# Mutating a minibinder against a Bacillus CoA transferase subunit

The target is the probable succinyl-CoA:3-ketoacid coenzyme A transferase subunit A from Bacillus subtilis.

Target sequence: MGKVLSSSKEAAKLIHDGDTLIAGGFGLCGIPEQLILSIRDQGVKDLTVVSNNCGVDDWGLGLLLANKQIKKMIASYVGENKIFERQFLSGELEVELVPQGTLAERIRAGGAGIPGFYTATGVGTSIAEGKEHKTFGGRTYVLERGITGDVAIVKAWKADTMGNLIFRKTARNFNPIAAMAGKITIAEAEEIVEAGELDPDHIHTPGIYVQHVVLGASQEKRIEKRTVQQASGKGEAK

Starting binder, 65 residues: MTAAERKMMYMLEVMQVLNIAFREELKGLLLRTGDGRWKRFYRREIRSMEFMMRFVREQQAKLEQ

Predicted complex (target, then binder):
Amino acid sequence: MGKVLSSSKEAAKLIHDGDTLIAGGFGLCGIPEQLILSIRDQGVKDLTVVSNNCGVDDWGLGLLLANKQIKKMIASYVGENKIFERQFLSGELEVELVPQGTLAERIRAGGAGIPGFYTATGVGTSIAEGKEHKTFGGRTYVLERGITGDVAIVKAWKADTMGNLIFRKTARNFNPIAAMAGKITIAEAEEIVEAGELDPDHIHTPGIYVQHVVLGASQEKRIEKRTVQQASGKGEAK
Amino acid sequence: MTAAERKMMYMLEVMQVLNIAFREELKGLLLRTGDGRWKRFYRREIRSMEFMMRFVREQQAKLEQ
């Protein structure tokens, strides 16, 4: 009944050449770092990676770019990343850029079994070119397609042995929706506890969406901002 | 312009629209945060977007020649 895998190396074996990989996180915050390292080391190729961004040259998803493992990125922005620039300009990396809110909704729709939806976002801009348009109530919308992955990888603060997840507040943006959109969802957790040990009122992702859990390192060493928002209501006071 | 060049120009245009939008979002986040570590993070990301905005303009200029 336990969903805990012995290592991120064992978890990475579930990802195969040509897979669509959905990765949670925002920038370098809330990324499954140990899983990404293991995926790099396994050397799987021709990945389509769906994530908020492409990482940086020497960390995060940028490690997969550096090892030439990614065929296509579907992302909402690209920061400064020399490896990305080189691969984009040479044509060896295919890129699809999607507004952040639209990308999140495409992943949510995919996880919910919704094949597509109409949105006004991007209408009248180059973002909407080549997409199906339709008019409802005198207003024009573009069709966006739901996204699912063969594998989703997410970073949790805590998990139990049944795959229930709690996310750090700063990491919740893309992690919860990514967790629902994988055929196989693997969660890297900073802490793993026994089934029943998590407060059910605080579970963010029910275990039914998560097939595997692995223990990972704390992300605090790699992030400029500590997880101070979880430290009492200052971040919640707005 | 070749088909490949037109496709590249299209991708650069999309990238620039999103770079500008994200930079403005980051500026809003920067103004709202009181945490010095988050301020440094947002400033770094803004500089990264400004770098990418220049990258896009440079590549577009090359294609227009």
């Amino acid at each position: 009944m336990g969903k805990v895998l012995s290592s991120s190396k064992e978890a990475a074996k579930l990802i195969h050449d040509g897979d669509t990989l959905i990765a949670g996180g925002f920038g370098l915050c809330g990324i499954p770092e140990q899983l990404i390292l293991s995926i790099r080391d396994q050397g799987v190729k021709d990945l389509t990676v769906v994530s908020n961004n492409c990482g940086v040259d020497d960390w995060g998803l940028g490690l997969l770019l550096a090892n030439k493992q990614i065929k296509k990125m579907i992302a909402s922005y690209v920061g400064e990343n020399k490896i990305f620039e080189r691969q984009f300009l040479s044509g060896e990396l295919e890129v699809e850029l999607v507004p952040q809110g639209t990308l999140a909704e495409r992943i949510r729709a995919g996880g919910a079994g919704i094949p597509g939806f109409y949105t006004a976002t991007g209408v009248g801009t180059s973002i909407a070119e080549g997409k199906e348009h339709k008019t409802f109530g005198g207003r024009t919308y573009v069709l966006e397609r739901g996204i699912t992955g063969d594998v989703a990888i997410v970073k949790a603060w805590k998990a139990d042995t049944m795959g229930n997840l709690i996310f750090r507040k700063t990491a919740r943006n893309f992690n919860p929706i990514a967790a629902m959109a994988g055929k196989i969802t693997i969660a890297e957790a900073e802490e793993i506890v026994e089934a029943g040990e998590l407060d059910p009122d605080h579970i963010h992702t029910p275990g039914i969406y998560v097939q595997h859990v692995v223990l990972g390192a704390s992300q605090e060493k790699r992030i400029e901002k500590r997880t101070v928002q979880q430290a009492s209501g200052k971040g919640e006071a707005k | 312009m070749t088909a490949a060049e037109r496709k590249m120009m299209y991708m650069l245009e999309v990238m620039q629209v999103l770079n500008i939008a994200f930079r403005e979002e980051l500026k809003g986040l920067l103004l709202r945060t009181g945490d010095g570590r988050w301020k440094r993070f947002y400033r770094r990301e803004i500089r990264s977007m400004e770098f990418m905005m220049r990258f896009v303009r440079e590549q577009q200029a090359k294609l227009e020649q």

The site combines hydrophobic target residues, including Tyr77, Phe88, Leu97 and Ile127, with polar ones such as Glu80 and Ser126. Two binder helices lie against it. All structures and binding outcomes here are computed predictions, not assay results. Mutated residues always belong to the binder.

## Tyr10 to Asn, Met11 to Lys, Phe22 to Lys

Problem: How do three polar replacements in helix 1 fare?

Solution: The variant is far superior by the score and becomes the running best. Asn10 hydrogen-bonds to target Glu129, whereas tyrosine packed there and bonded to the target's Ser126 backbone. Lys11 keeps target Phe88 but loses Val95. Lys22 still lies against target Tyr77, trading Phe26 for a hydrogen bond to Gln100. Lysine's long chain and charged tip plausibly suit this mixed surface, though no single mutation can be credited.

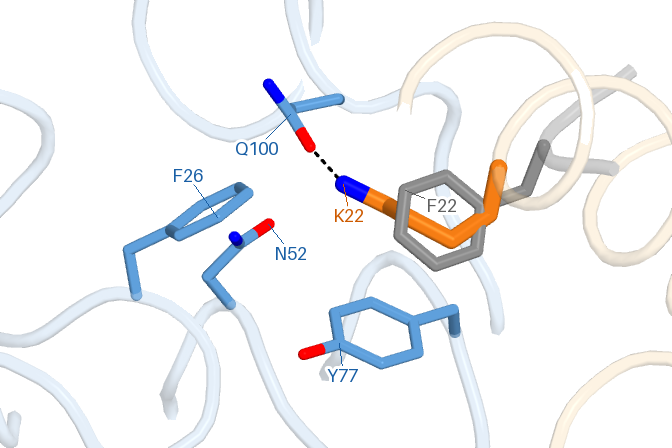
Phe22 to Lys, with the old side chain gray, the new one orange, and target Phe26, Asn52, Tyr77 and Gln100 blue. These views use one predicted model apiece and draw its polar contacts as dashes; the text counts only contacts that most of the models share.

## Val17 to Met, Asp35 to Ser

Problem: What follows from lengthening a helix side chain and removing a loop charge?

Solution: The pair is computed to be favorable and is carried forward. Val17 only grazed target Ile127, while Met17 rests against both Thr125 and Ile127. Position 35 makes no lasting contact either way, so methionine's reach is the likelier, though unisolated, cause.

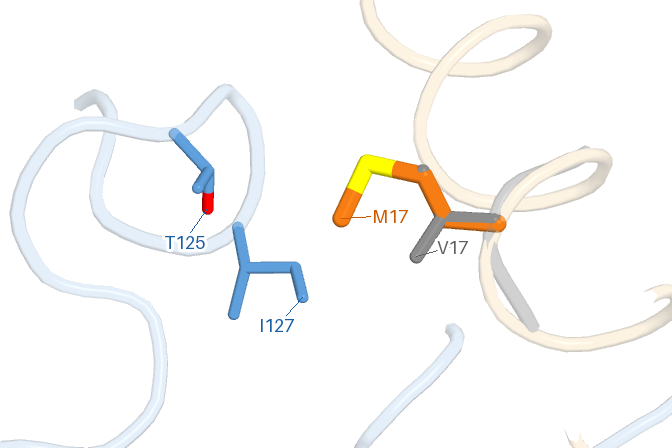
Val17 to Met beside target Thr125 and Ile127.

## Asn19 to Leu

Problem: Does swapping this amide for a hydrocarbon matter?

Solution: The score is about unchanged, and the running best stands. Asn19 hydrogen-bonds to the backbone of target Val78, which leucine merely brushes. That bond appears dispensable, or is offset by shifts elsewhere.

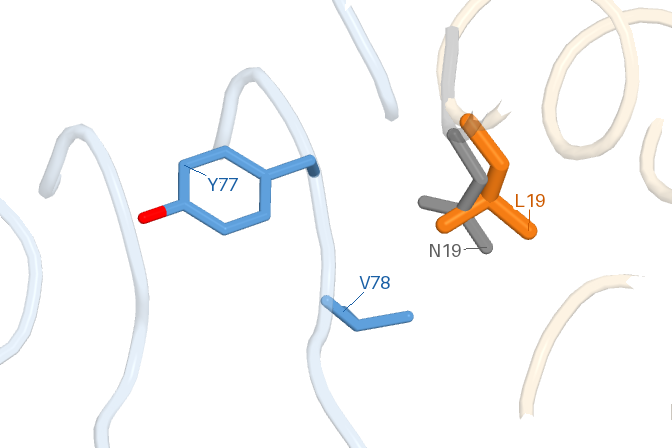
Asn19 to Leu beside target Tyr77 and Val78.

## Met8 to Trp, Phe55 to Met

Problem: What if helix 1 gains an aromatic residue and helix 2 loses one?

Solution: The variant is far inferior by the score and is dropped. Met8 and Phe55 both lay against target Phe88. The binder now sits differently, with Trp8 against target Pro115, Gly116, Leu143 and Arg145, and Met55 without a steady partner. Packing around target Phe88 may therefore anchor the original arrangement.

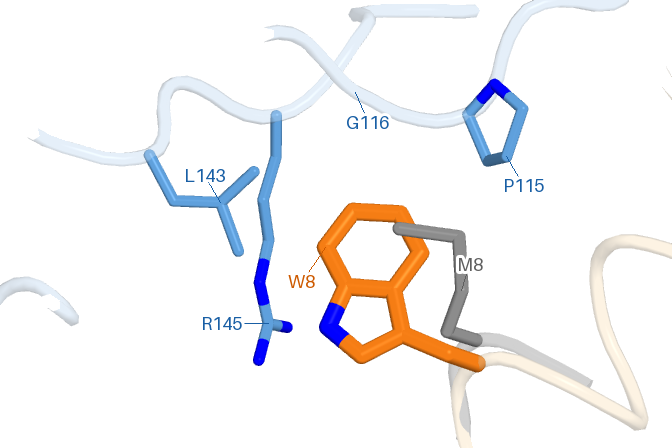
Met8 to Trp near target Pro115, Gly116, Leu143 and Arg145, with the old binder overlaid on the new pose.

## Arg47 to Gln

Problem: What does removing this helix 2 charge do?

Solution: It is computed to be neutral and is not kept. Arginine scarcely reached target Gln230, and glutamine hydrogen-bonds to target Lys234. An added bond need not improve predicted binding.

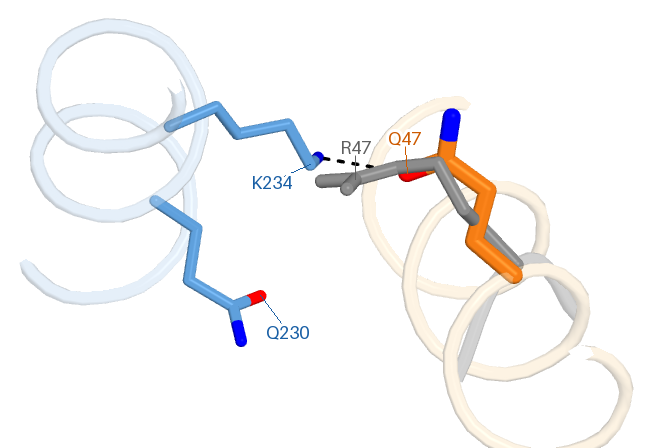
Arg47 to Gln beside target Gln230 and Lys234.

## Asn10 to Glu, Glu25 to Asp, Met49 to Val

Problem: How does a new acid fare alongside two shorter side chains?

Solution: The combination is computed to be unfavorable and is set aside. Glu10 puts a negative charge near target Glu129, Asp25 loses glutamate's hydrogen bond to target Gln100, and Val49 preserves contact with target Tyr77. Repulsion or the lost bond could explain the decline.

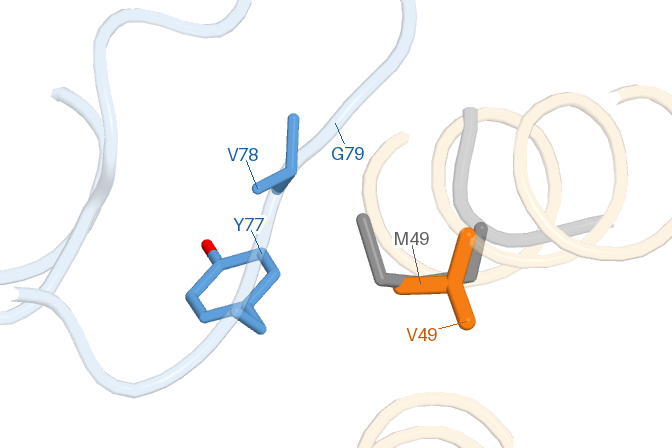
Met49 to Val beside target Tyr77, Val78 and Gly79.

## Arg37 to Asn, Arg47 to Gln, Met52 to Tyr

Problem: What do two amides and a ring do in helix 2?

Solution: By the score, this variant is far inferior, so the running best holds. Position 37 moves from target Glu224 to Gln229, and Gln47 has no stable partner. Tyr52 keeps methionine's contacts and adds a hydrogen bond to the target's Asn81 backbone, while binder Trp38 loses target Cys29 and Ile223. Since Arg47 to Gln was neutral alone, suspicion falls on the other two mutations, but the contacts do not settle which.

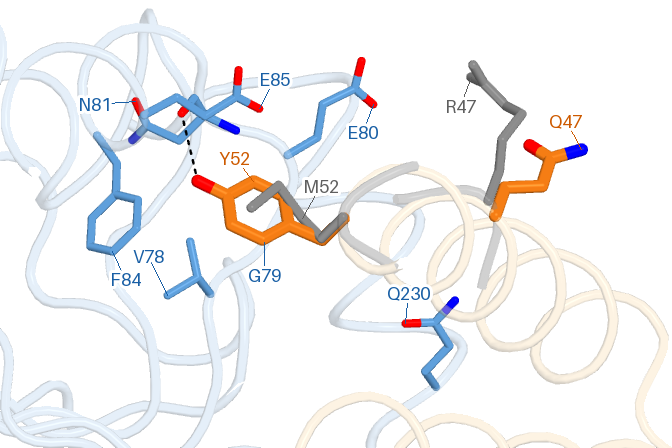
Met52 to Tyr and Arg47 to Gln, with target residues including Val78, Asn81, Phe84 and Gln230.

## Glu24 to Leu, Phe51 to Ala

Problem: What comes of removing an acid and a ring?

Solution: The variant is about level by the score and is not adopted. Position 24 has no steady target contact in either form. Ala51 keeps target Glu80 but loses Lys82, suggesting that the ring contributes little.

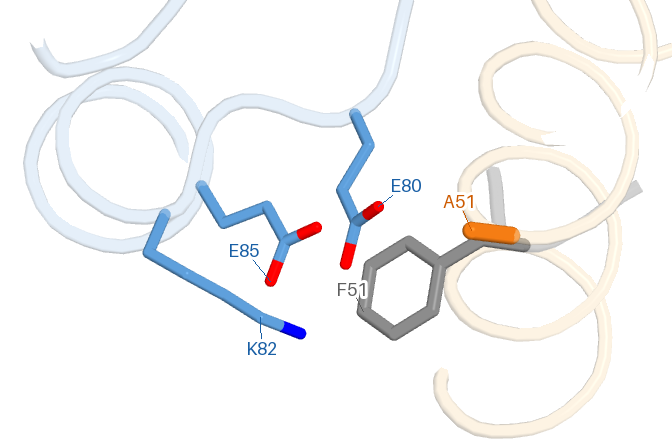
Phe51 to Ala beside target Glu80, Lys82 and Glu85.

## Phe51 to Gly

Problem: What if this side chain goes entirely?

Solution: The mutation is slightly superior by the score and joins the running best. Phenylalanine lay against target Glu80 and Lys82, whereas glycine hardly meets Glu80. Binder Ser48, however, gains a backbone-to-backbone hydrogen bond with target Glu80. Glycine may permit a closer approach than alanine does.

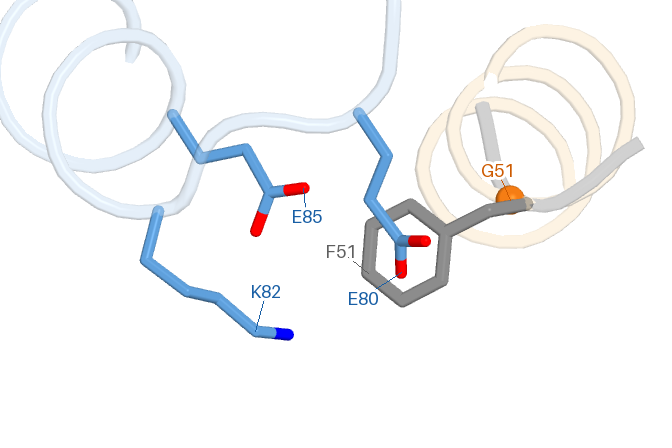
Phe51 to Gly beside target Glu80, Lys82 and Glu85.

## Asn10 to Ala, Leu29 to Lys

Problem: How does helix 1 respond to losing an amide and gaining a charge?

Solution: The computed result is a near tie, and neither mutation is kept. Ala10 gives up the hydrogen bond to target Glu129, which thus seems inessential. Lys29 skims target Phe26, where leucine had no lasting contact.

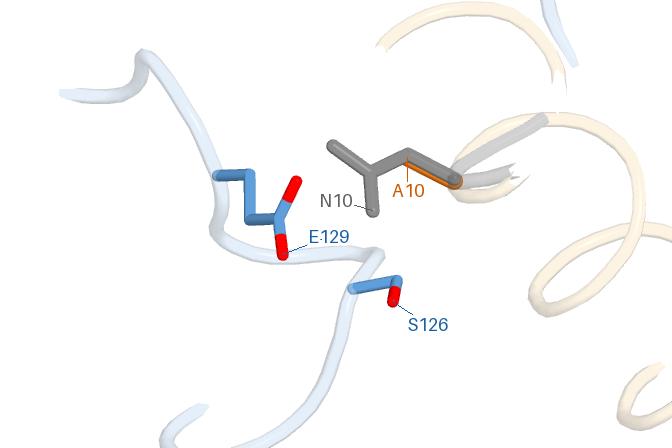
Asn10 to Ala beside target Ser126 and Glu129.

## Met49 to Val

Problem: What does this shorter, branched residue do alone?

Solution: It is computed to be neutral, and Met49 stays. Both side chains rest against target Tyr77, so methionine's length appears unnecessary here.

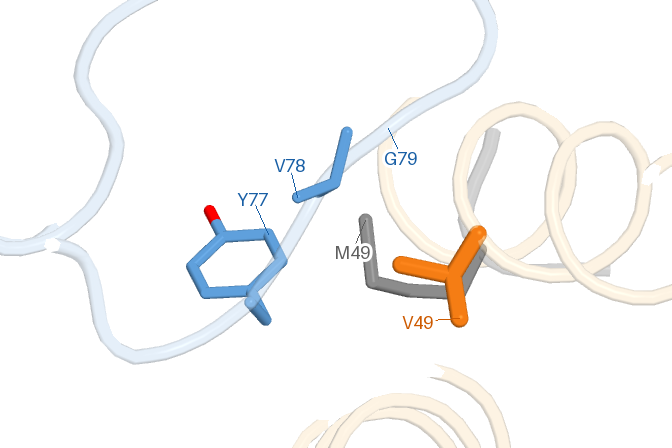
Met49 to Val near target Tyr77, Val78 and Gly79.

## Asn19 to Leu, Trp38 to Phe, Arg44 to Gln

Problem: How do these mutations across both helices combine?

Solution: The score hardly moves, leaving the running best in place. Leu19 loses the bond to target Val78. Phe38 keeps target Ile223 and exchanges Cys29 for Leu28. Gln44 removes a positive charge near target Arg226 and hydrogen-bonds to Gln230. These effects may cancel, or each may be small.

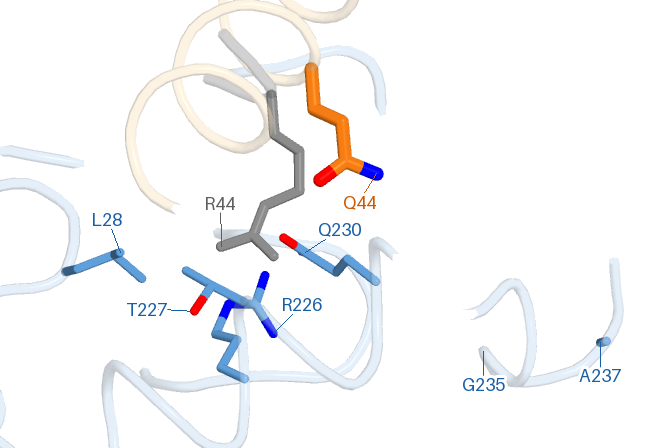
Arg44 to Gln, with target residues including Arg226, Thr227 and Gln230.

## Glu25 to Asp, Met49 to Val

Problem: How does this pair fare with Asn10 retained?

Solution: It is about equal by the score and is not carried forward. Glu25 only grazes target Phe26 and Gln100 in this background, and Asp25 grazes Gln100. Val49 still meets target Tyr77. This points to Glu10 as the earlier liability, although the running best has since acquired Gly51.

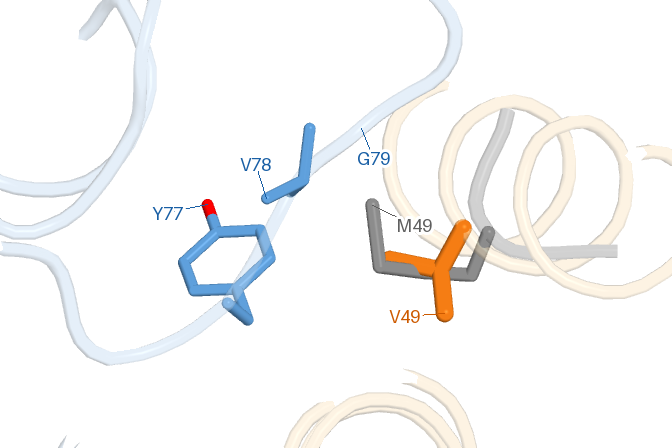
Met49 to Val with target Tyr77, Val78 and Gly79.

## Leu18 to Tyr, Arg44 to Tyr, Met52 to Tyr

Problem: What do three tyrosines do at the interface?

Solution: They are computed to be strongly unfavorable and are rejected. Previously, Leu18 lay against target Leu97, Val98 and Pro99, Arg44 against target Gln230, and Met52 against target Val78, Gly79, Glu80 and Phe84. The variant cannot be placed reliably, so crowding by the rings is only a guess.

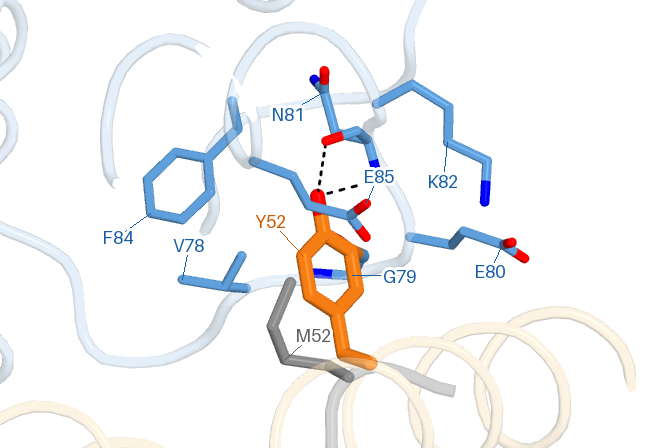
Met52 to Tyr, with target residues including Val78, Gly79, Glu80 and Phe84.

## The overall best design

The Phe51 to Gly variant is the overall best, far superior to the start by the score and with a confidently predicted interface. It also carries Asn10, Lys11, Met17, Lys22 and Ser35.

Final sequence: MTAAERKMMNKLEVMQMLNIAKREELKGLLLRTGSGRWKRFYRREIRSMEGMMRFVREQQAKLEQ

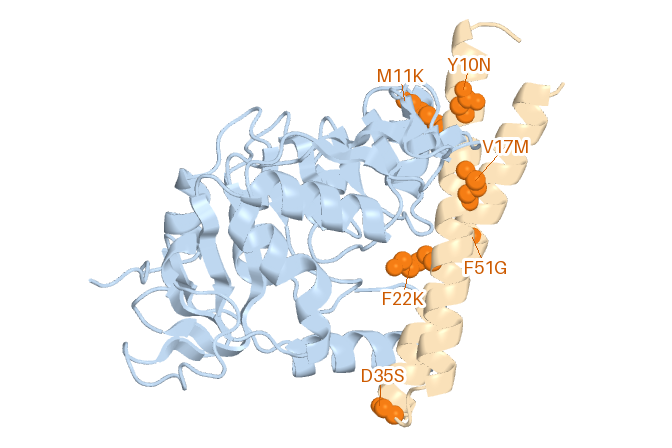
The final complex, with the target pale blue, the binder pale orange and side chains that differ from the start as orange spheres.

## What this target wants

The predictions favor a hydrophobic core: binder Met8, Leu12, Met15 and Phe55 around target Phe88, Leu18 on target Leu97 to Pro99, and Met52 against target Val78 and Phe84. They also favor, as parts of combined mutations, a long hydrophobic residue at binder position 17 and polar residues at 10, 11 and 22, with Lys22 spanning target Tyr77 and Gln100. Glycine is slightly preferred at binder position 51, while 19, 47 and 49 tolerate the replacements tried.

The predictions argue against an acid facing target Glu129, against replacing binder Met8 and Phe55 together, and against combinations containing Tyr52, although that mutation is never tested alone.